# Reading the interface of a minibinder against a DUF5675 protein

The starting design is an 89-residue minibinder that rests its third and fourth helices and nearby loops against its target, a DUF5675 family protein from Maridesulfovibrio. All structures and binding effects here are computed, not measured.

Target sequence: MKKLPPLDAFILRQPSTDQGTLGVLTIPEVNFKCFTIELPWLDNANGISCVPIGIYKLILRWSDHWKSYVYQFVRVPGRTAVQAHWGNVAGDKSKNFKSHSKGCVLLGSMVCQIWGQLAVGNSKNTFRKFLAATYGRDLLLEIREA

Starting design: SLNKDLKKIFSEFIKKLYEGKESEEKLIKKFSKKLAKKLGKDPDEVFEIAKERLKEIRERNGDIDPHKLEQVLWAALEDDFGDFGDFFD

Modelled complex:
Amino acid sequence: MKKLPPLDAFILRQPSTDQGTLGVLTIPEVNFKCFTIELPWLDNANGISCVPIGIYKLILRWSDHWKSYVYQFVRVPGRTAVQAHWGNVAGDKSKNFKSHSKGCVLLGSMVCQIWGQLAVGNSKNTFRKFLAATYGRDLLLEIREA
Amino acid sequence: SLNKDLKKIFSEFIKKLYEGKESEEKLIKKFSKKLAKKLGKDPDEVFEIAKERLKEIRERNGDIDPHKLEQVLWAALEDDFGDFGDFFD
Repeated sequence: MKKLPPLDAFILRQPSTDQGTLGVLTIPEVNFKCFTIELPWLDNANGISCVPIGIYKLILRWSDHWKSYVYQFVRVPGRTAVQAHWGNVAGDKSKNFKSHSKGCVLLGSMVCQIWGQLAVGNSKNTFRKFLAATYGRDLLLEIREA
Repeated sequence: SLNKDLKKIFSEFIKKLYEGKESEEKLIKKFSKKLAKKLGKDPDEVFEIAKERLKEIRERNGDIDPHKLEQVLWAALEDDFGDFGDFFD
């Protein structure tokens, strides 16, 4: 059977804060939309920054850490193992905020607070709905600033 | 638990599907009957939906690894029939 080309996906980021970088992920072809949270922009520093704006290919790949298929960024300059998966918070740990991310994109169906900190909620369910919408296809993801 | 039963139903279906020893339609029907019983749904409705979702996944992905297909099918049918619980441990 012939494989379809990657789905076009978009994240539109809000300005970074010490509690994270909120955004909205859309996949117009399949009418999918959710919130995202990423780490603050800290000059692409590995493990502490969100990734640069730009266009990325993502593939659904097995992760031994998660014991699950998650979306992996194929190539990010200066980074390794950047993924899109579930999690709630992505704050700057050097300023005593919590983070579930070391550079990954975290999905949620709502913006909320957890531990008094900016968060996305319903993250595991949102990731499952994201996977249902994509049917496991590769993505071509453009990350932009508002 | 329902989650454990569903994992077993999905795993057995995918295994048999890739062994290629039985008619695919027969395998989907068996899978759908088991799934429908656990979910309290109409087995004929589950059959038609499961058949369509499997077709859609394959058309979009081409050849697909059995474990990837299992996870993607789980997600797709969860979207149709409600929360199955965590696929991942």

The two helices meet around target Y135, which touches binder E56, R60, N61, V72 and A76. Along helix 4, binder K68 and Q71 hydrogen-bond to the target's strands, while A75 lies against a target helix. Binder E78, D83 and D86 form salt bridges with target R128. Each variant is built on the best design so far, called the current lead, and compared with it.

## 1. G62M and K68R

Will the target be bound less tightly after G62M and K68R?

Prediction: Yes, far less tightly. In the lead, binder K68 hydrogen-bonds to the backbone of target L60 and lies against L60 and Y69, while the binder's loop residue G62 grazes target M1 and K3. The variant cannot be placed reliably. Arginine may fit the lysine's site poorly, or the loop may need glycine's flexibility.

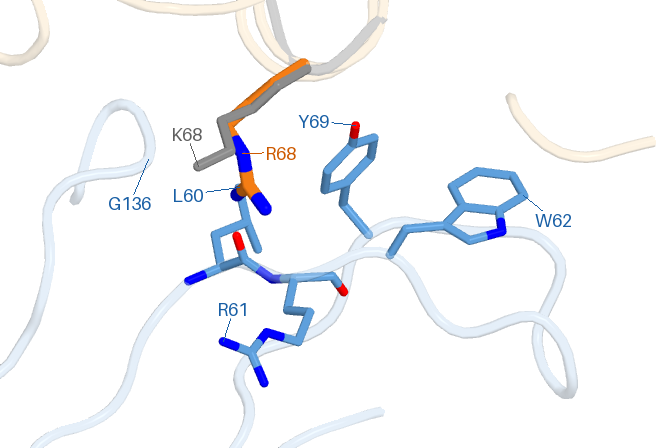
K68R laid onto the lead's pose, with the old side chain gray, the new one orange, and target residues including L60 and Y69 blue. Here and below, any dashes link polar atoms that lie close in one sampled model; some don't hold up in repeat predictions, and the text doesn't count them.

## 2. R58K and D63P

How do R58K and D63P alter the interaction with the target?

Prediction: They leave it about the same. On binder helix 3, R58 rests against target M1, which lysine only brushes. Binder loop position 63 makes no lasting contact either way, and binder H67 gains packing against target Y69. Both mutations seem tolerated, but neither is kept.

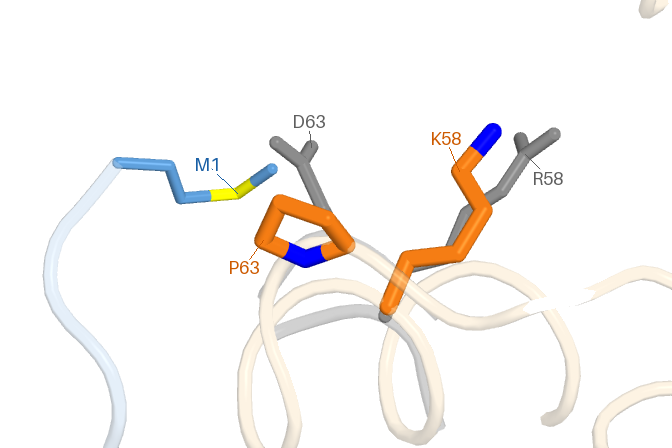
R58K and D63P, shown with target M1.

## 3. N61E and F88D

Which binds more strongly, the variant with N61E and F88D or the current lead?

Prediction: The lead, by a wide margin. Binder N61 hydrogen-bonds to the backbone of target Y135, and F88, in the binder's tail, lies against target S68 and W86. No dependable pose emerges for the variant. Replacing either a hydrogen-bond donor or an aromatic ring with an acid could be responsible.

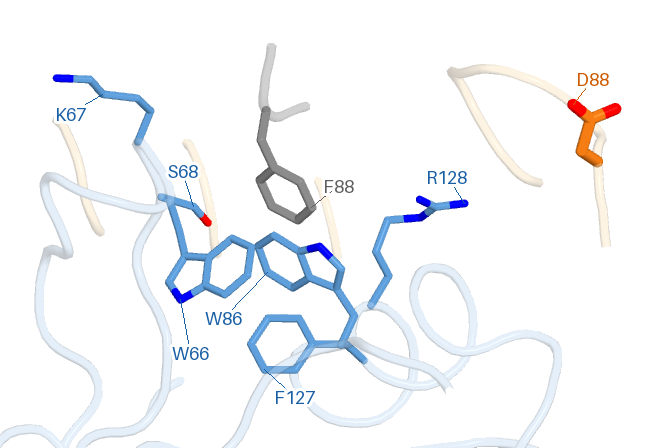
F88D laid onto the lead's pose, with target residues including S68 and W86.

## 4. V72D

Does V72D improve complementarity at the interface?

Prediction: No, binding worsens greatly. V72 on binder helix 4 presses against target Y135, and with aspartate the model finds no convincing arrangement. The likely cause is the cost of burying a charge where a nonpolar side chain meets an aromatic ring.

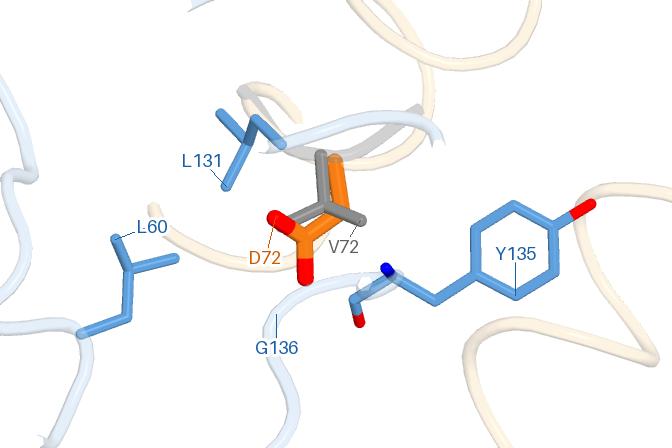
V72D laid onto the lead's pose, with target L60, L131, Y135 and G136.

## 5. R53N and K68H

What's the binding outcome of R53N and K68H?

Prediction: A large reduction. Binder R53, on helix 3, only skims target Y135, whereas binder K68 reaches the backbone of target L60. Histidine may be too short to make that hydrogen bond, though the variant's placement is uncertain and R53N could contribute.

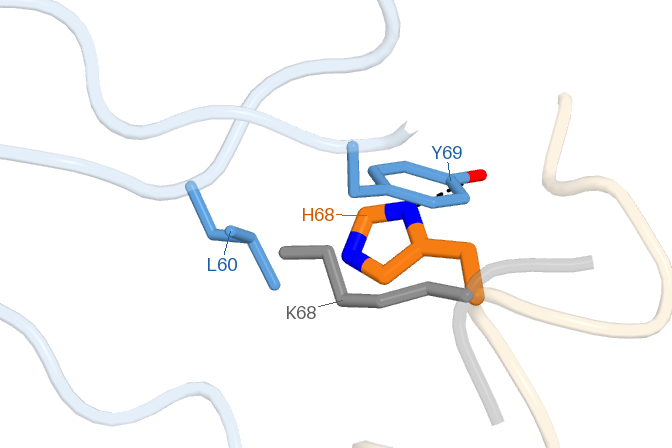
K68H, shown with target L60 and Y69.

## 6. I57V and E59M

Are I57V and E59M an upgrade?

Prediction: No, a steep downgrade. Both sit on binder helix 3, where I57 lightly touches target Y135 and E59 brushes target M1, K2 and L4. The variant has no trustworthy pose, and such faint contacts do not explain the loss.

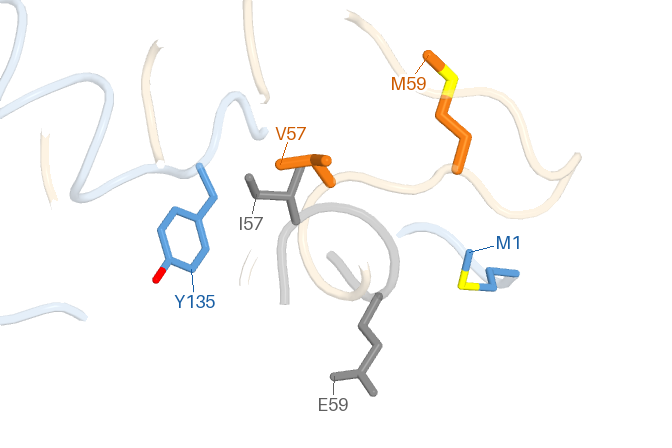
I57V and E59M laid onto the lead's pose, with target M1 and Y135.

## 7. R60A

Will R60A loosen the binder's hold on the target?

Prediction: No, the hold becomes far tighter. On binder helix 3, R60 lies against target L4, Y135 and R137, bringing its positive charge close to that of R137. Alanine gives up the packing on L4 and Y135 but keeps the backbone hydrogen bond with L4 and still touches R137. Relief of charge repulsion probably outweighs the lost contact. This variant becomes the current lead.

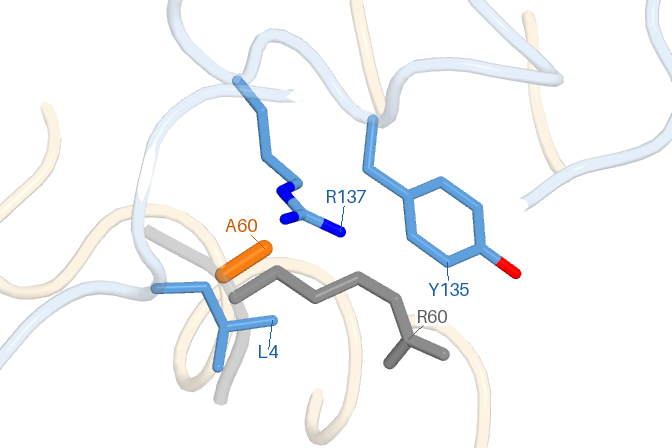
R60A, shown with target L4, Y135 and R137.

## 8. I57Y and K68Y

What do I57Y and K68Y do to the interaction?

Prediction: They diminish it sharply. In the current lead, binder I57 rests on target Y135, and binder K68 still bonds to the backbone of target L60. The variant cannot be positioned with confidence. Either ring might crowd the interface, and a third loss involving K68 suggests that lysine matters, although it is never changed alone.

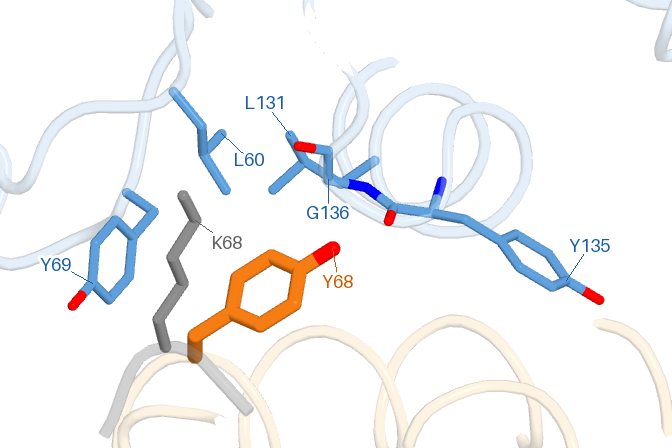
K68Y, shown with target residues including L60, Y69 and Y135.

## 9. D65E and Q71K

How does the variant with D65E and Q71K rank against the current lead?

Prediction: The lead binds much more strongly. Binder loop residue D65 hydrogen-bonds to target Y69, which glutamate hardly touches. At binder position 71, lysine keeps glutamine's bond to target S68 and its packing on Y69 and L131, but loses the bond to the Y69 backbone. Elsewhere, binder E59 gains packing on target M1 and binder E78 loses it on target R128. Either missing hydrogen bond could matter.

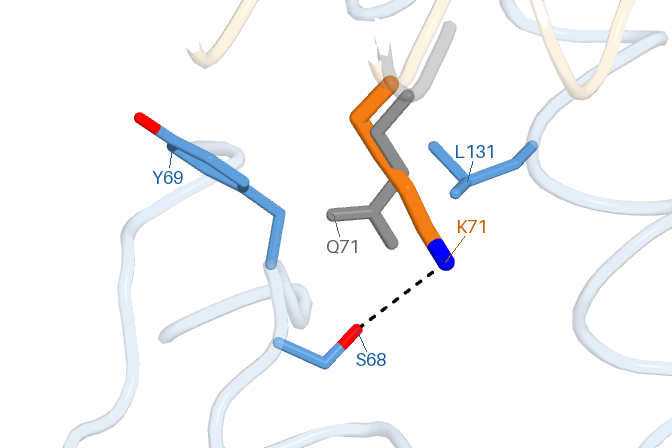
Q71K, shown with target S68, Y69 and L131.

## 10. N61Y and G62I

Do N61Y and G62I make a better fit with the target?

Prediction: No, binding is far worse. Binder N61 bonds to the backbone of target Y135 just where helix 3 gives way to a loop at G62. The variant yields no reliable complex, perhaps because this turn cannot accommodate the added bulk.

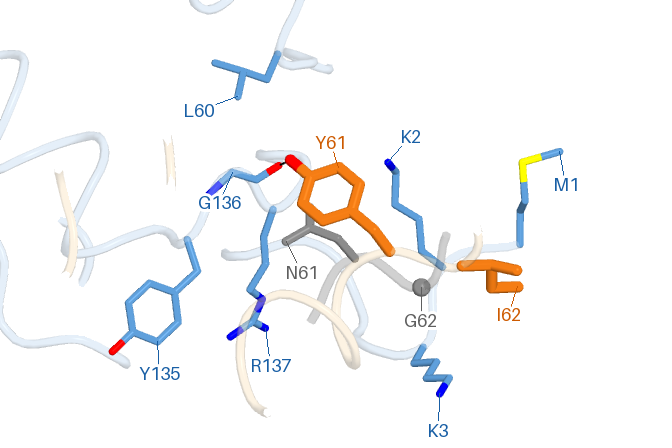
N61Y and G62I, shown with target residues including M1, K3 and Y135.

## 11. E56K and D79T

What happens to binding with E56K and D79T?

Prediction: It improves. On binder helix 3, K56 still lies against target Y135 but lacks glutamate's hydrogen bond, and binder R53 now bonds to and packs against that tyrosine. Binder E59 gains a backbone hydrogen bond with target L4. On helix 4, T79 has less contact with target A132 than aspartate does. The new helix 3 contacts may explain the gain, but neither mutation can be credited alone. Both join R60A in the current lead.

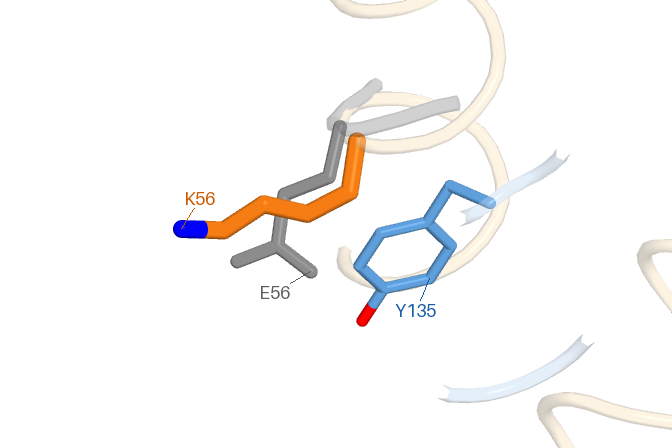
E56K, shown with target Y135.

## 12. Q71H

Is Q71H an upgrade?

Prediction: No, a downgrade. Histidine stays against target Y69 but loses glutamine's hydrogen bonds to target S68 and the Y69 backbone, along with its packing on L131. Binder E78 also loses packing on target R128. New contacts from binder H67 and K68 to target Y69, and from binder D83 to target R128, apparently fail to compensate. Glutamine's flexible amide, both donor and acceptor, seems to suit this strand better than histidine or lysine.

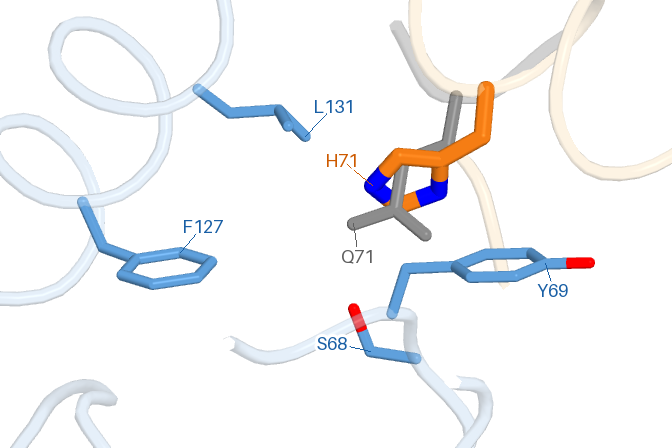
Q71H, shown with target S68, Y69, F127 and L131.

## 13. A75G and F88E

Will the target be held less tightly after A75G and F88E?

Prediction: Yes, much less tightly. Binder A75 nestles against target R128, L131 and A132; glycine loses most of this contact and may destabilize helix 4. Binder F88, which in this lead rests on target W62, K67 and S68, becomes a glutamate that touches target W86 and forms a salt bridge with K124. Binder A76 also loses its packing on target Y135. The new charge pair seems a poor trade for so much nonpolar contact.

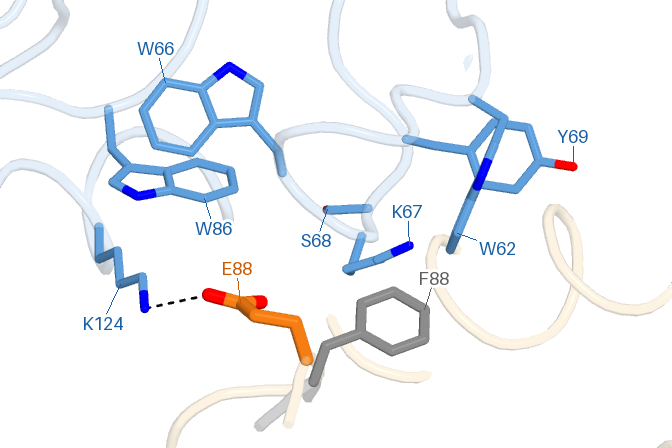
F88E, shown with target residues including W62, W86 and K124.

## 14. R53M and G62F

How do R53M and G62F change the interaction?

Prediction: It is greatly diminished. Binder M53 keeps arginine's packing on target Y135 but not its hydrogen bond. Binder F62 makes fuller contact with target M1 and K3 than glycine does, yet binder E59 and A60 both lose their backbone bonds to target L4. Replacing glycine may reshape the turn, though the lost arginine bond could also count.

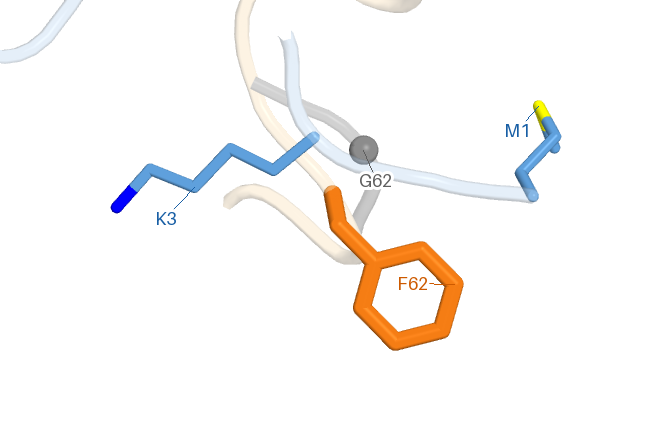
G62F, shown with target M1 and K3.

## 15. N61T and A76V

Which is stronger, the current lead or the variant with N61T and A76V?

Prediction: Neither; they look equivalent. Binder T61 trades asparagine's bond to the target Y135 backbone for packing on G136, while binder V76 touches Y135 as alanine does. Binder V72 gains contact with target L131, but binder R53 lets go of target Y135 and binder F88 of target W62. Gains and losses may cancel, and the lead stays unchanged.

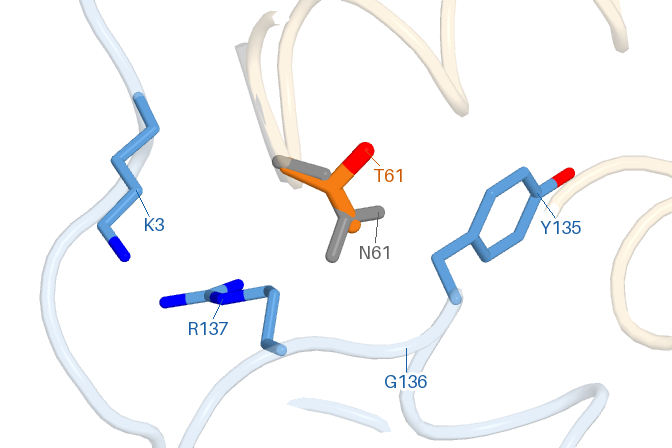
N61T, shown with target K3, Y135, G136 and R137.

## 16. D65E and H67L

Do D65E and H67L improve complementarity with the target?

Prediction: Yes, binding improves. On binder helix 4, H67 only grazes target Y69, whereas leucine settles against both W62 and Y69. Binder E65 again lacks aspartate's hydrogen bond to target Y69. Nonpolar packing on two aromatic rings plausibly outweighs that loss, although H67L is not tested alone. The result also points to Q71K as the likelier problem in variant 9. D65E and H67L are both kept.

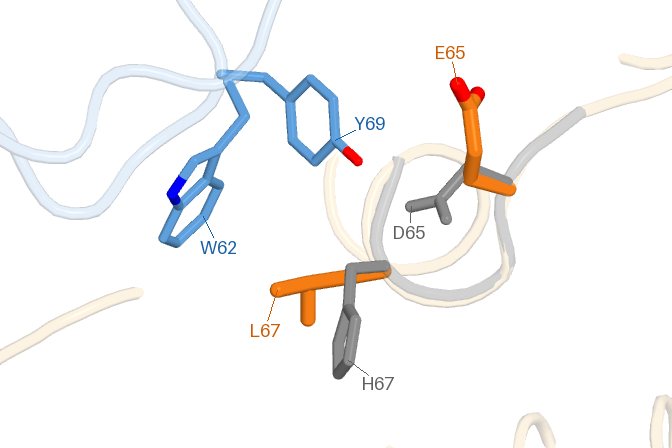
D65E and H67L, shown with target W62 and Y69.

## The final design

Variant 16 is the best overall. It carries E56K, R60A, D65E, H67L and D79T, has a confidently modelled interface, and is predicted to bind far better than the starting design.

Final sequence: SLNKDLKKIFSEFIKKLYEGKESEEKLIKKFSKKLAKKLGKDPDEVFEIAKERLKKIREANGDIEPLKLEQVLWAALETDFGDFGDFFD

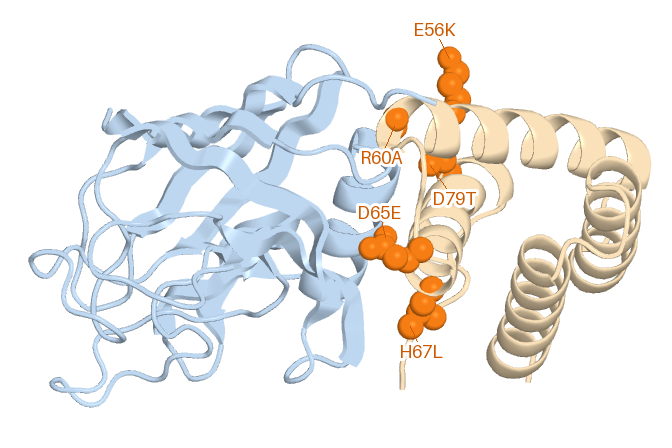
The whole final complex, with the target pale blue, the binder pale orange, and side chains that differ from the start as orange spheres.

## What does this target want from a binder?

The predictions favor surrounding target Y135 with binder R53, K56, I57, V72 and a small nonpolar residue at 76. Nearby, they favor alanine at binder position 60 beside target R137, with backbone hydrogen bonds to target L4. Binder N61 bonds to the target backbone, though threonine is tolerated alongside A76V.

Against the target's strands, the favored binder residues are glutamine at 71 and lysine at 68 for hydrogen bonds, with leucine at 67 and phenylalanine at 88 for packing around target W62. Against the target's helix, binder A75 supplies a close fit, while the binder's acidic E78 and D86 pair with target R128, and D86 also with target K124.

The clearest things to avoid in the binder, each shown by a single mutation, are arginine at 60, aspartate at 72 and histidine at 71. Less certainly, because the mutations come in pairs, the predictions also disfavor replacing R53, I57, G62 or K68, or placing glutamate or tyrosine at 61, lysine at 71, glycine at 75 or an acid at 88.